# Substitutions in a minibinder against a Roseburia GerMN domain-containing protein

The target is a GerMN domain-containing protein from Roseburia.

Target sequence: MMEKRRQNMKRTSVTRKMALILAAIVLMTASGCGRRENADKEDNNITIYKSNENADGFDTETVSLDALTPENIMAELIDAGVVPSDVKVLDFKQEEDTITLDLSKTFEEYINQMGTAGEYATVGSVVNTYLDAYDAKAVSLLVEGGTWSTGHAEYETLQGRYTYDAQE

Starting minibinder: MPRFRQHADYSFLSPEDRRRLRRAAVHAFSGDARDRRAFVRAYFDIRARLSPGQRRRLRPVVYEIAGPRLYRLVRAAERAR

Predicted starting complex, target first:
């Protein structure tokens, strides 16, 4: 499966998405007037990312949300089995093409039970899903409002899209 | 994405065996008993091709790739055999 970013409001024209993202973003300006209201449930489609069967790429599934909210996105990630049901979104904001996603300590606790293989697959699925849903280029992924680390990695800087490179 | 630290020495494992171990670990952590059995099978298939010294070095690699829960699973399986 090809894992090109696409999504939701593709167009080189105008603008894009997401707005569906798009709603308000496209209409009037780079500053919010282009965003449409999400009055139509079908416009609230997002792409859920999950590690594929070989754990060498991400599979995608399109799901429809009642409303595009960070909490609804997390609920879909929980339903897909990416993270356990006790993970919560504590805060979220977007500034242009950068988002901040603040998760409960339960996310860190879950990740710390894994090795590097599971950590990469899980964090990558979360990051890619949120970046795609908000048409963003980078995310500041926080736990309880701060930077965090595992025995394998430190999450102190902005994260871009995860890809499975041949790291052998 | 963050830079992952690698403390264990993986040089005695082929790229194919590293990939198999990673794949099986991802499925086994959040999967069912079938996925966990597949992880144990992957571990023993790899282990069977290693010298005794390499088998000892495999343990920290499995801990790092798969985490403490799956590590305890293969250690218990070793004791049962």
């Amino acid at each position: 499966m090809m894992e090109k970013r696409r999504q939701n409001m593709k167009r080189t024209s105008v603008t894009r998405k997401m707005a569906l993202i798009l709603a308000a973003i496209v209409l009037m300006t780079a500053s919010g007037c282009g965003r449409r209201e999400n009055a139509d449930k079908e416009d609230n489609n997002i792409t859920i990312y999950k590690s594929n069967e070989n754990a060498d790429g991400f599979d995608t599934e399109t799901v429809s949300l009642d409303a595009l909210t960070p909490e609804n996105i997390m609920a879909e990630l929980i339903d897909a089995g990416v993270v356990p049901s006790d993970v919560k979104v504590l805060d979220f904001k977007q500034e242009e093409d950068t988002i901040t996603l603040d998760l409960s300590k339960t996310f860190e606790e879950y990740i710390n039970q894994m090795g590097t293989a599971g950590e990469y697959a899980t964090v990558g699925s979360v990051v890619n899903t949120y970046l795609d849903a908000y048409d963003a280029k980078a995310v500041s992924l926080l736990v309880e409002g701060g930077t965090w680390s595992t025995g394998h990695a430190e999450y102190e800087t902005l994260q871009g899209r995860y890809t499975y490179d041949a790291q052998e | 994405m963050p830079r992952f630290r690698q403390h264990a020495d993986y040089s005695f494992l082929s790229p194919e065996d590293r990939r198999r171990l990673r794949r099986a670990a991802v499925h086994a952590f959040s999967g069912d008993a079938r996925d966990r059995r597949a992880f144990v099978r992957a571990y023993f298939d790899i282990r069977a091709r290693l010298s005794p010294g390499q088998r000892r070095r495999l343990r920290p690699v499995v801990y790092e790739i798969a985490g403490p829960r799956l590590y305890r699973l293969v250690r218990a399986a070793e004791r049962a055999r």

The structures and binding effects described here may be plausible, but all are computed and none has been measured.

## 1. M1L and R23I

The binder's N-terminal M1 rests on target Y120 and Y162, and R23, in its first helix, lies against target E53 and N54. If M1L and R23I are applied together, binding is predicted to go down. L1 only grazes target residues 159–161, and I23 keeps N54 but loses E53. Either loss could be responsible, and the starting design remains the incumbent.

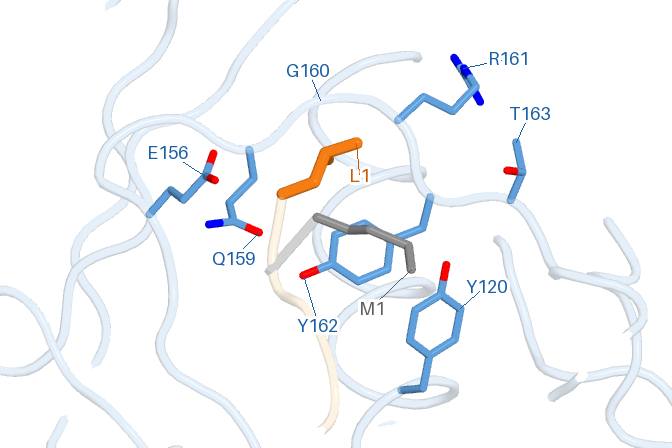
The M1L substitution near target Y120, Q159, R161 and Y162, with the old side chain in gray, the new one in orange and target residues in blue. In every panel, a dashed line is a polar contact in that particular model; the text counts only contacts that most of the models share.

## 2. M1S

M1S places a small polar residue where methionine meets target Y120 and Y162. The substitution is predicted to leave the interaction essentially alone, and the incumbent stands. S1 forms a hydrogen bond to Y120, which may compensate for the lost packing.

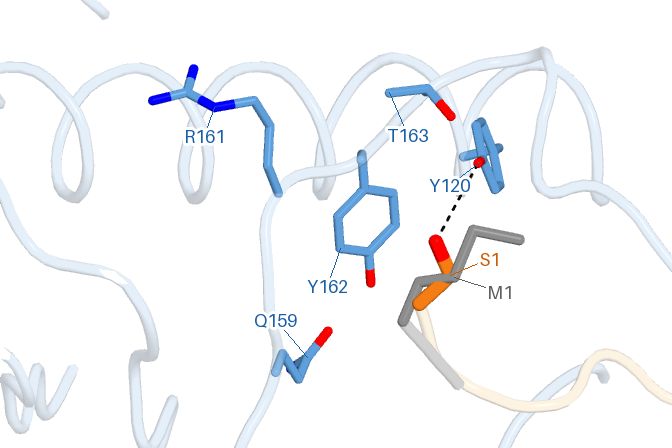
M1S beside target Y120 and Y162.

## 3. F29N

F29, in the binder's first helix, packs against target Y110, Q113 and M114. For this binder, F29N is computed to be roughly binding-neutral and is not retained. N29 touches only M114, and binder R5 loses its hydrogen bond to the target's T150 backbone. The contacts do not explain why these losses cost so little.

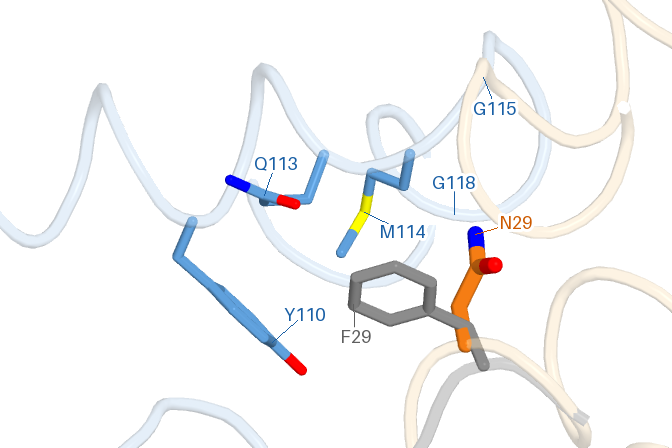
F29N with target Y110, Q113 and M114.

## 4. Q6L

Q6 lies in the binder's N-terminal loop and has no persistent contact with the target. Applied to the incumbent, Q6L favors binding in the model and is carried forward. L6 just brushes target T116, while binder R5 gives up its bond to target T150 and its packing on H152. Leucine may help the loop settle, but the contacts offer no clear account of the gain.

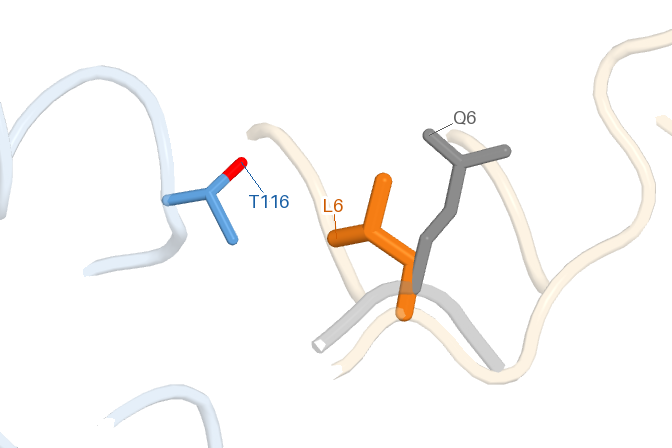
Q6L near target T116.

## 5. R5L and E64T

Binder R5 makes a backbone-to-backbone hydrogen bond with target H152, and E64, in the third helix, makes one with target T116. Predicted binding after R5L and E64T is far worse than that of the incumbent. Both bonds survive, L5 packs on target H152, A153 and E154, and binder R3 gains a backbone bond to E154. The added contacts leave the decline unexplained, and neither substitution can be singled out.

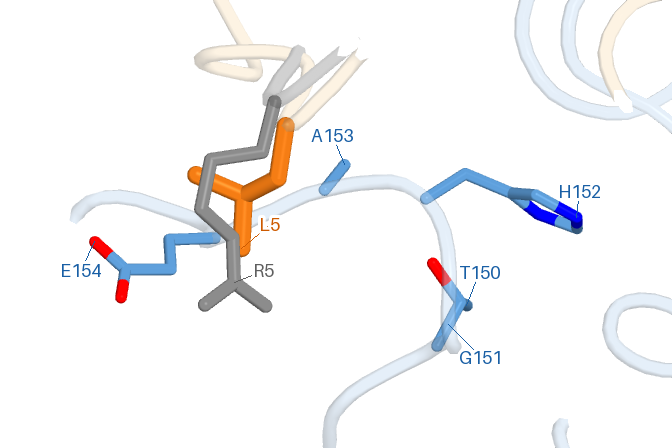
R5L alongside target H152, A153 and E154.

## 6. R19N

R19, in the binder's first helix, packs against target E168 and forms a salt bridge with it. If R19N is applied, binding is expected to fall. N19 has no lasting target contact, probably because asparagine lacks both the reach and the charge of arginine. Binder P2 gains packing on target Y120, but the incumbent is unchanged.

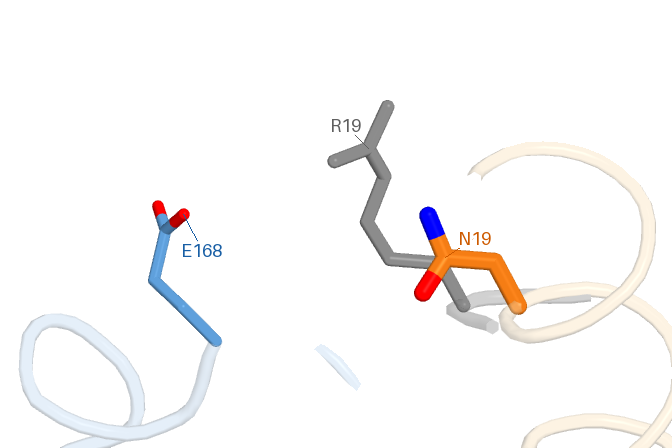
R19N and target E168.

## 7. R22Y

One helical turn further on, binder R22 lies against target A117 and also forms a salt bridge with E168. R22Y is predicted to strengthen the interaction, and this variant becomes the incumbent. Y22 covers both A55 and A117 of the target. Elsewhere, binder P2 gains contact with target Y120, R23 reaches A55, and H27 bonds to the N52 backbone. An aromatic ring seems to suit these small nonpolar alanines well enough to outweigh the lost salt bridge.

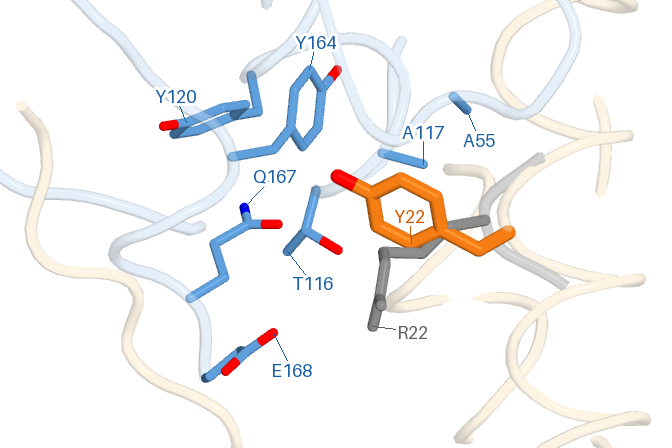
R22Y with target A55, A117 and E168.

## 8. R23N

Binder R23 now spans the target loop residues E53, N54 and A55. For this binder, R23N is computed to hinder binding and is set aside. N23 keeps N54 and A55 but no longer reaches E53. A long, positive side chain probably complements that glutamate better, which could also account for the result with R23I.

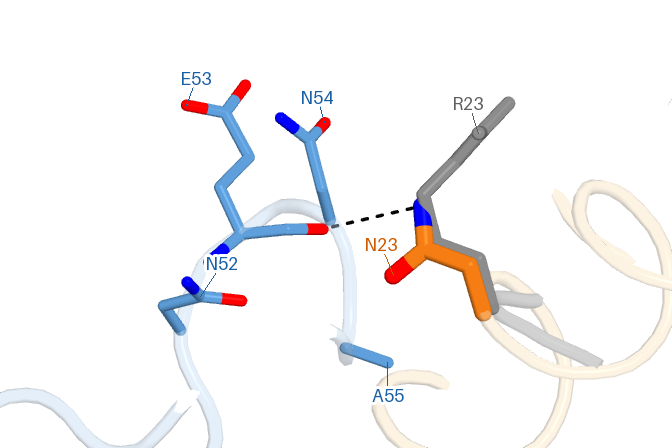
R23N against target E53, N54 and A55.

## 9. A33P and E64D

A33, in the binder's second helix, has no stable target contact, while E64 bonds through its backbone to target T116. Applied to the incumbent, A33P and E64D together favor predicted binding, and both are kept. P33 remains off the interface and D64 preserves the bond. Binder R69 gains packing and a backbone bond with target Q113, although R23 leaves target A55. A small shift in how the helices sit may be the cause, but the credit cannot be divided between the substitutions.

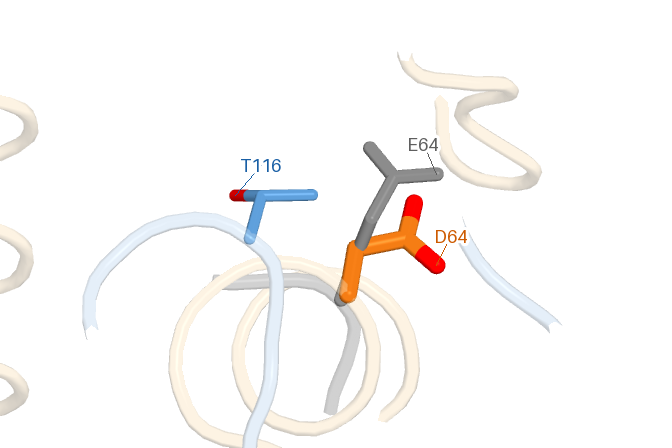
E64D beside target T116.

## 10. R23S and G67D

Binder R23 contacts target E53 and N54, and G67, in the loop before the fourth helix, lightly touches target Q113, M114 and G115. Modelled binding after R23S and G67D is much worse than that of the incumbent. S23 bonds to the N54 backbone but loses E53, and D67 presses on M114. Binder I65 also loses its backbone bond to target T116, and Y22 leaves target A55. Shortening residue 23 and crowding a close backbone approach at 67 may both contribute.

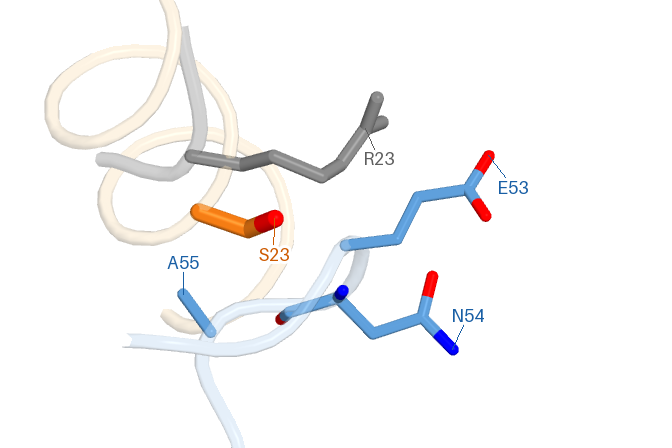
R23S with target E53, N54 and A55.

## 11. F29Y and D64Q

Binder F29 sits on target Y110, Q113 and M114, and D64 holds the backbone bond to target T116. If F29Y and D64Q are applied, binding is predicted to go down. Y29 bonds to the Q113 backbone but retains packing only on M114, while Q64 adds a second hydrogen bond to T116. The new bonds bring no net benefit, and which substitution does the harm is unresolved.

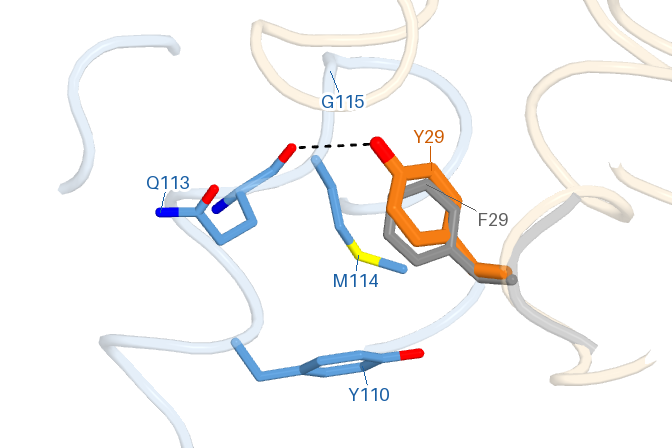
F29Y near target Y110, Q113 and M114.

## 12. H27Y

H27, in the binder's first helix, packs on target E53 and hydrogen-bonds to the backbone of N52 and E53. H27Y is predicted to weaken the interaction greatly. Y27 bonds to the backbone of target S51 and E53 and packs on N52 and E53, while binder R69 loses its backbone bond to target Q113. The larger ring may fit this loop only by displacing the binder elsewhere.

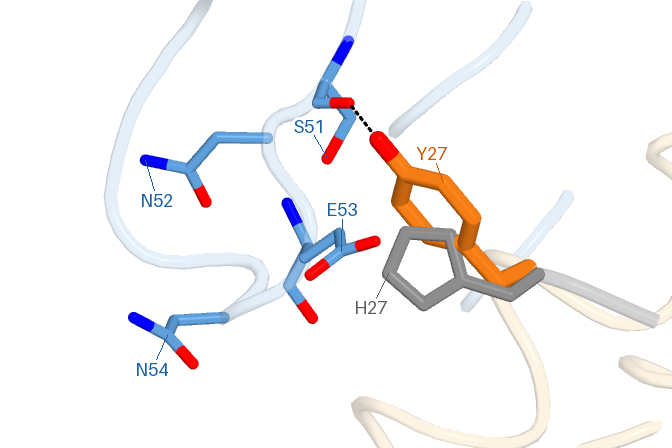
H27Y at the target segment S51–N54.

## 13. R69E

R69, in the binder's fourth helix, packs on target Q113 and bonds to it through both backbone and side chain. For this binder, R69E is expected to be about binding-neutral, so arginine stays. E69 loses the side-chain bond but keeps the backbone bond and packing, suggesting that charge matters little here.

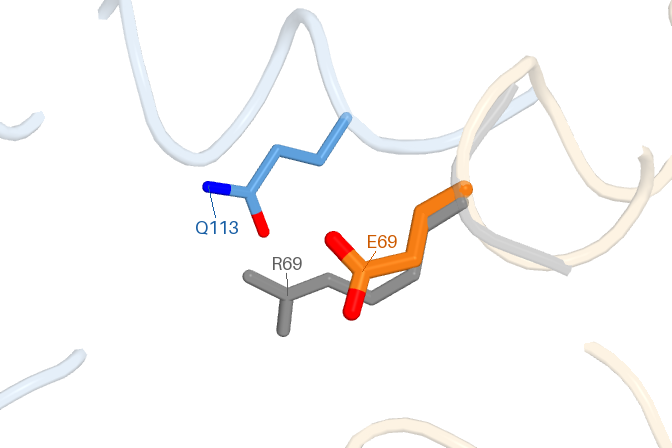
R69E beside target Q113.

## 14. F29Q

F29Q puts a flexible amide in place of the ring that meets target Y110, Q113 and M114. Applied to the incumbent, it disfavors binding in the model. Q29 touches target M114 and G118 and loses the other two partners. Since asparagine lost the same contacts without clear cost in an earlier incumbent, lost packing alone is an incomplete explanation.

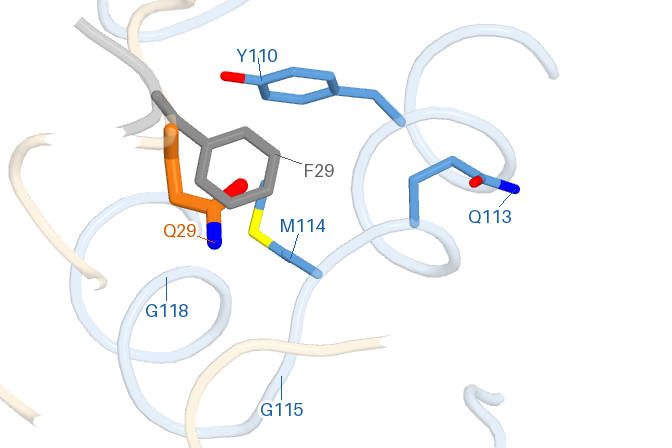
F29Q with target Y110, Q113, M114 and G118.

## 15. R69S

R69S greatly shortens the binder side chain that packs on and bonds to target Q113. Predicted binding after this substitution is on par with that of the incumbent, which is retained. Like glutamate, serine keeps the backbone bond and packing, so the main chain probably supplies most of what this position contributes.

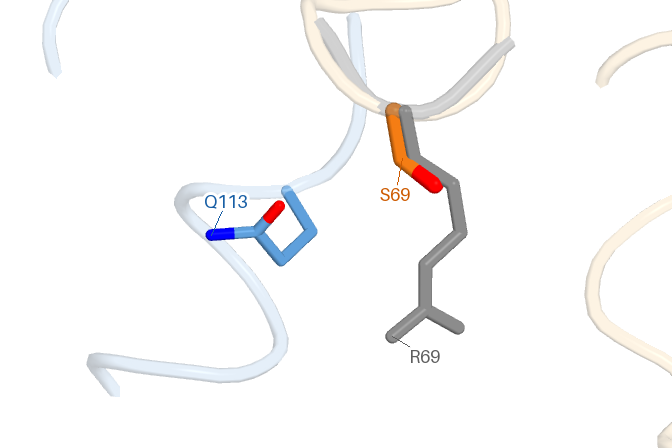
R69S next to target Q113.

## 16. D64E and A66L

In the binder's third helix, D64 and A66 make backbone bonds to target T116 and G115, respectively. If D64E and A66L are applied, binding is expected to drop. Both bonds persist, and binder P2 trades target Y120 for A153, but V26 loses target A121 and F29 loses target Y110. Added bulk at either position may push the first helix slightly away.

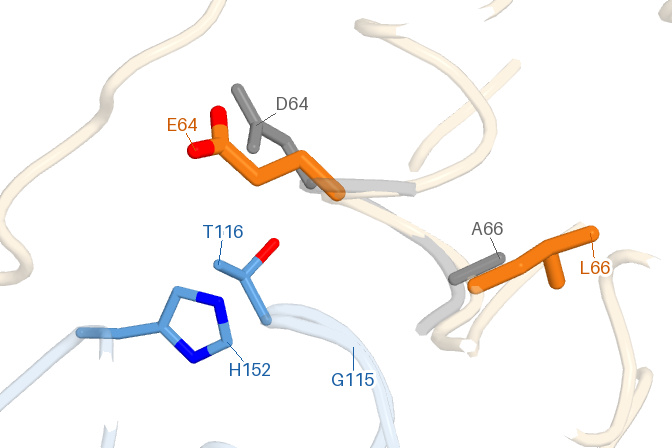
D64E and A66L near target G115, T116 and H152.

## 17. I65L

Binder I65, also in the third helix, makes backbone bonds to target T116 and A117. I65L is predicted to leave the interaction much as it is and is not adopted. L65 keeps both bonds and adds packing on A117, so either isomer appears able to support this backbone contact.

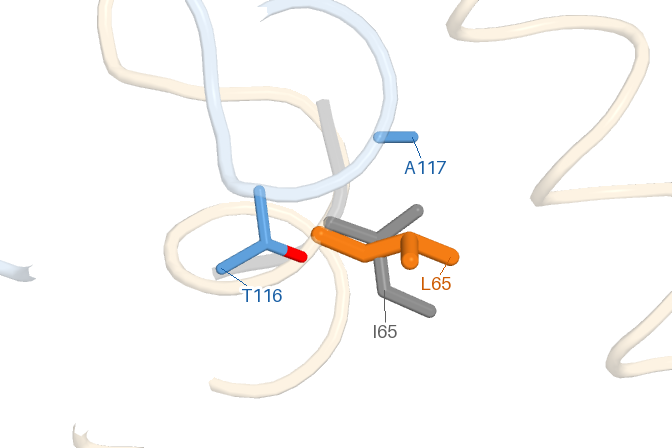
I65L with target T116 and A117.

## The resulting design and what the target favors

The best design is variant 9, which carries Q6L, R22Y, A33P and E64D. Its predicted binding is far better than that of the starting design, and its interface is modelled with confidence.

Final sequence: MPRFRLHADYSFLSPEDRRRLYRAAVHAFSGDPRDRRAFVRAYFDIRARLSPGQRRRLRPVVYDIAGPRLYRLVRAAERAR

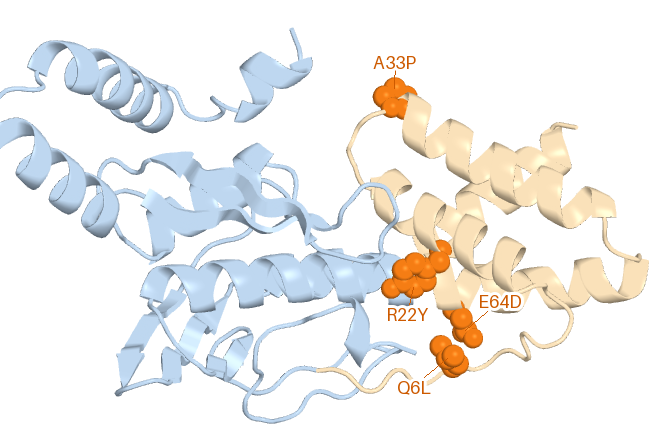
The final complex, with the target in pale blue, the binder in pale orange and side chains that differ from the start as orange spheres.

The predictions favor a binder whose main chain lies close against target residues 113–117, hydrogen-bonding through positions 64–66 and 69. Position 69 accepts varied side chains, and 65 takes isoleucine or leucine. Aspartate at 64 is supported only together with proline at 33. The variants that enlarged A66 or G67 fared worse, so small residues are the cautious choice, although neither was changed alone.

In the first helix, the predictions favor tyrosine at 22 over target A55 and A117, beside binder V26, which also touches both. They favor arginine at 19 and 23, near target E168 and E53, and histidine at 27 against the target's N52–E53 backbone. No replacement improved on phenylalanine at 29, though asparagine was tolerated.

In the N-terminal loop, binder M1, P2 and F4 cover target Y120 and its surroundings, while R3 and R5 pair with the target backbone at E154 and H152. Leucine is preferred to glutamine at 6, and serine can stand in at 1. The predictions argue against shortening R19 or R23, placing tyrosine at 27 or glutamine at 29, and combining R5L with E64T, even though that pair adds contacts.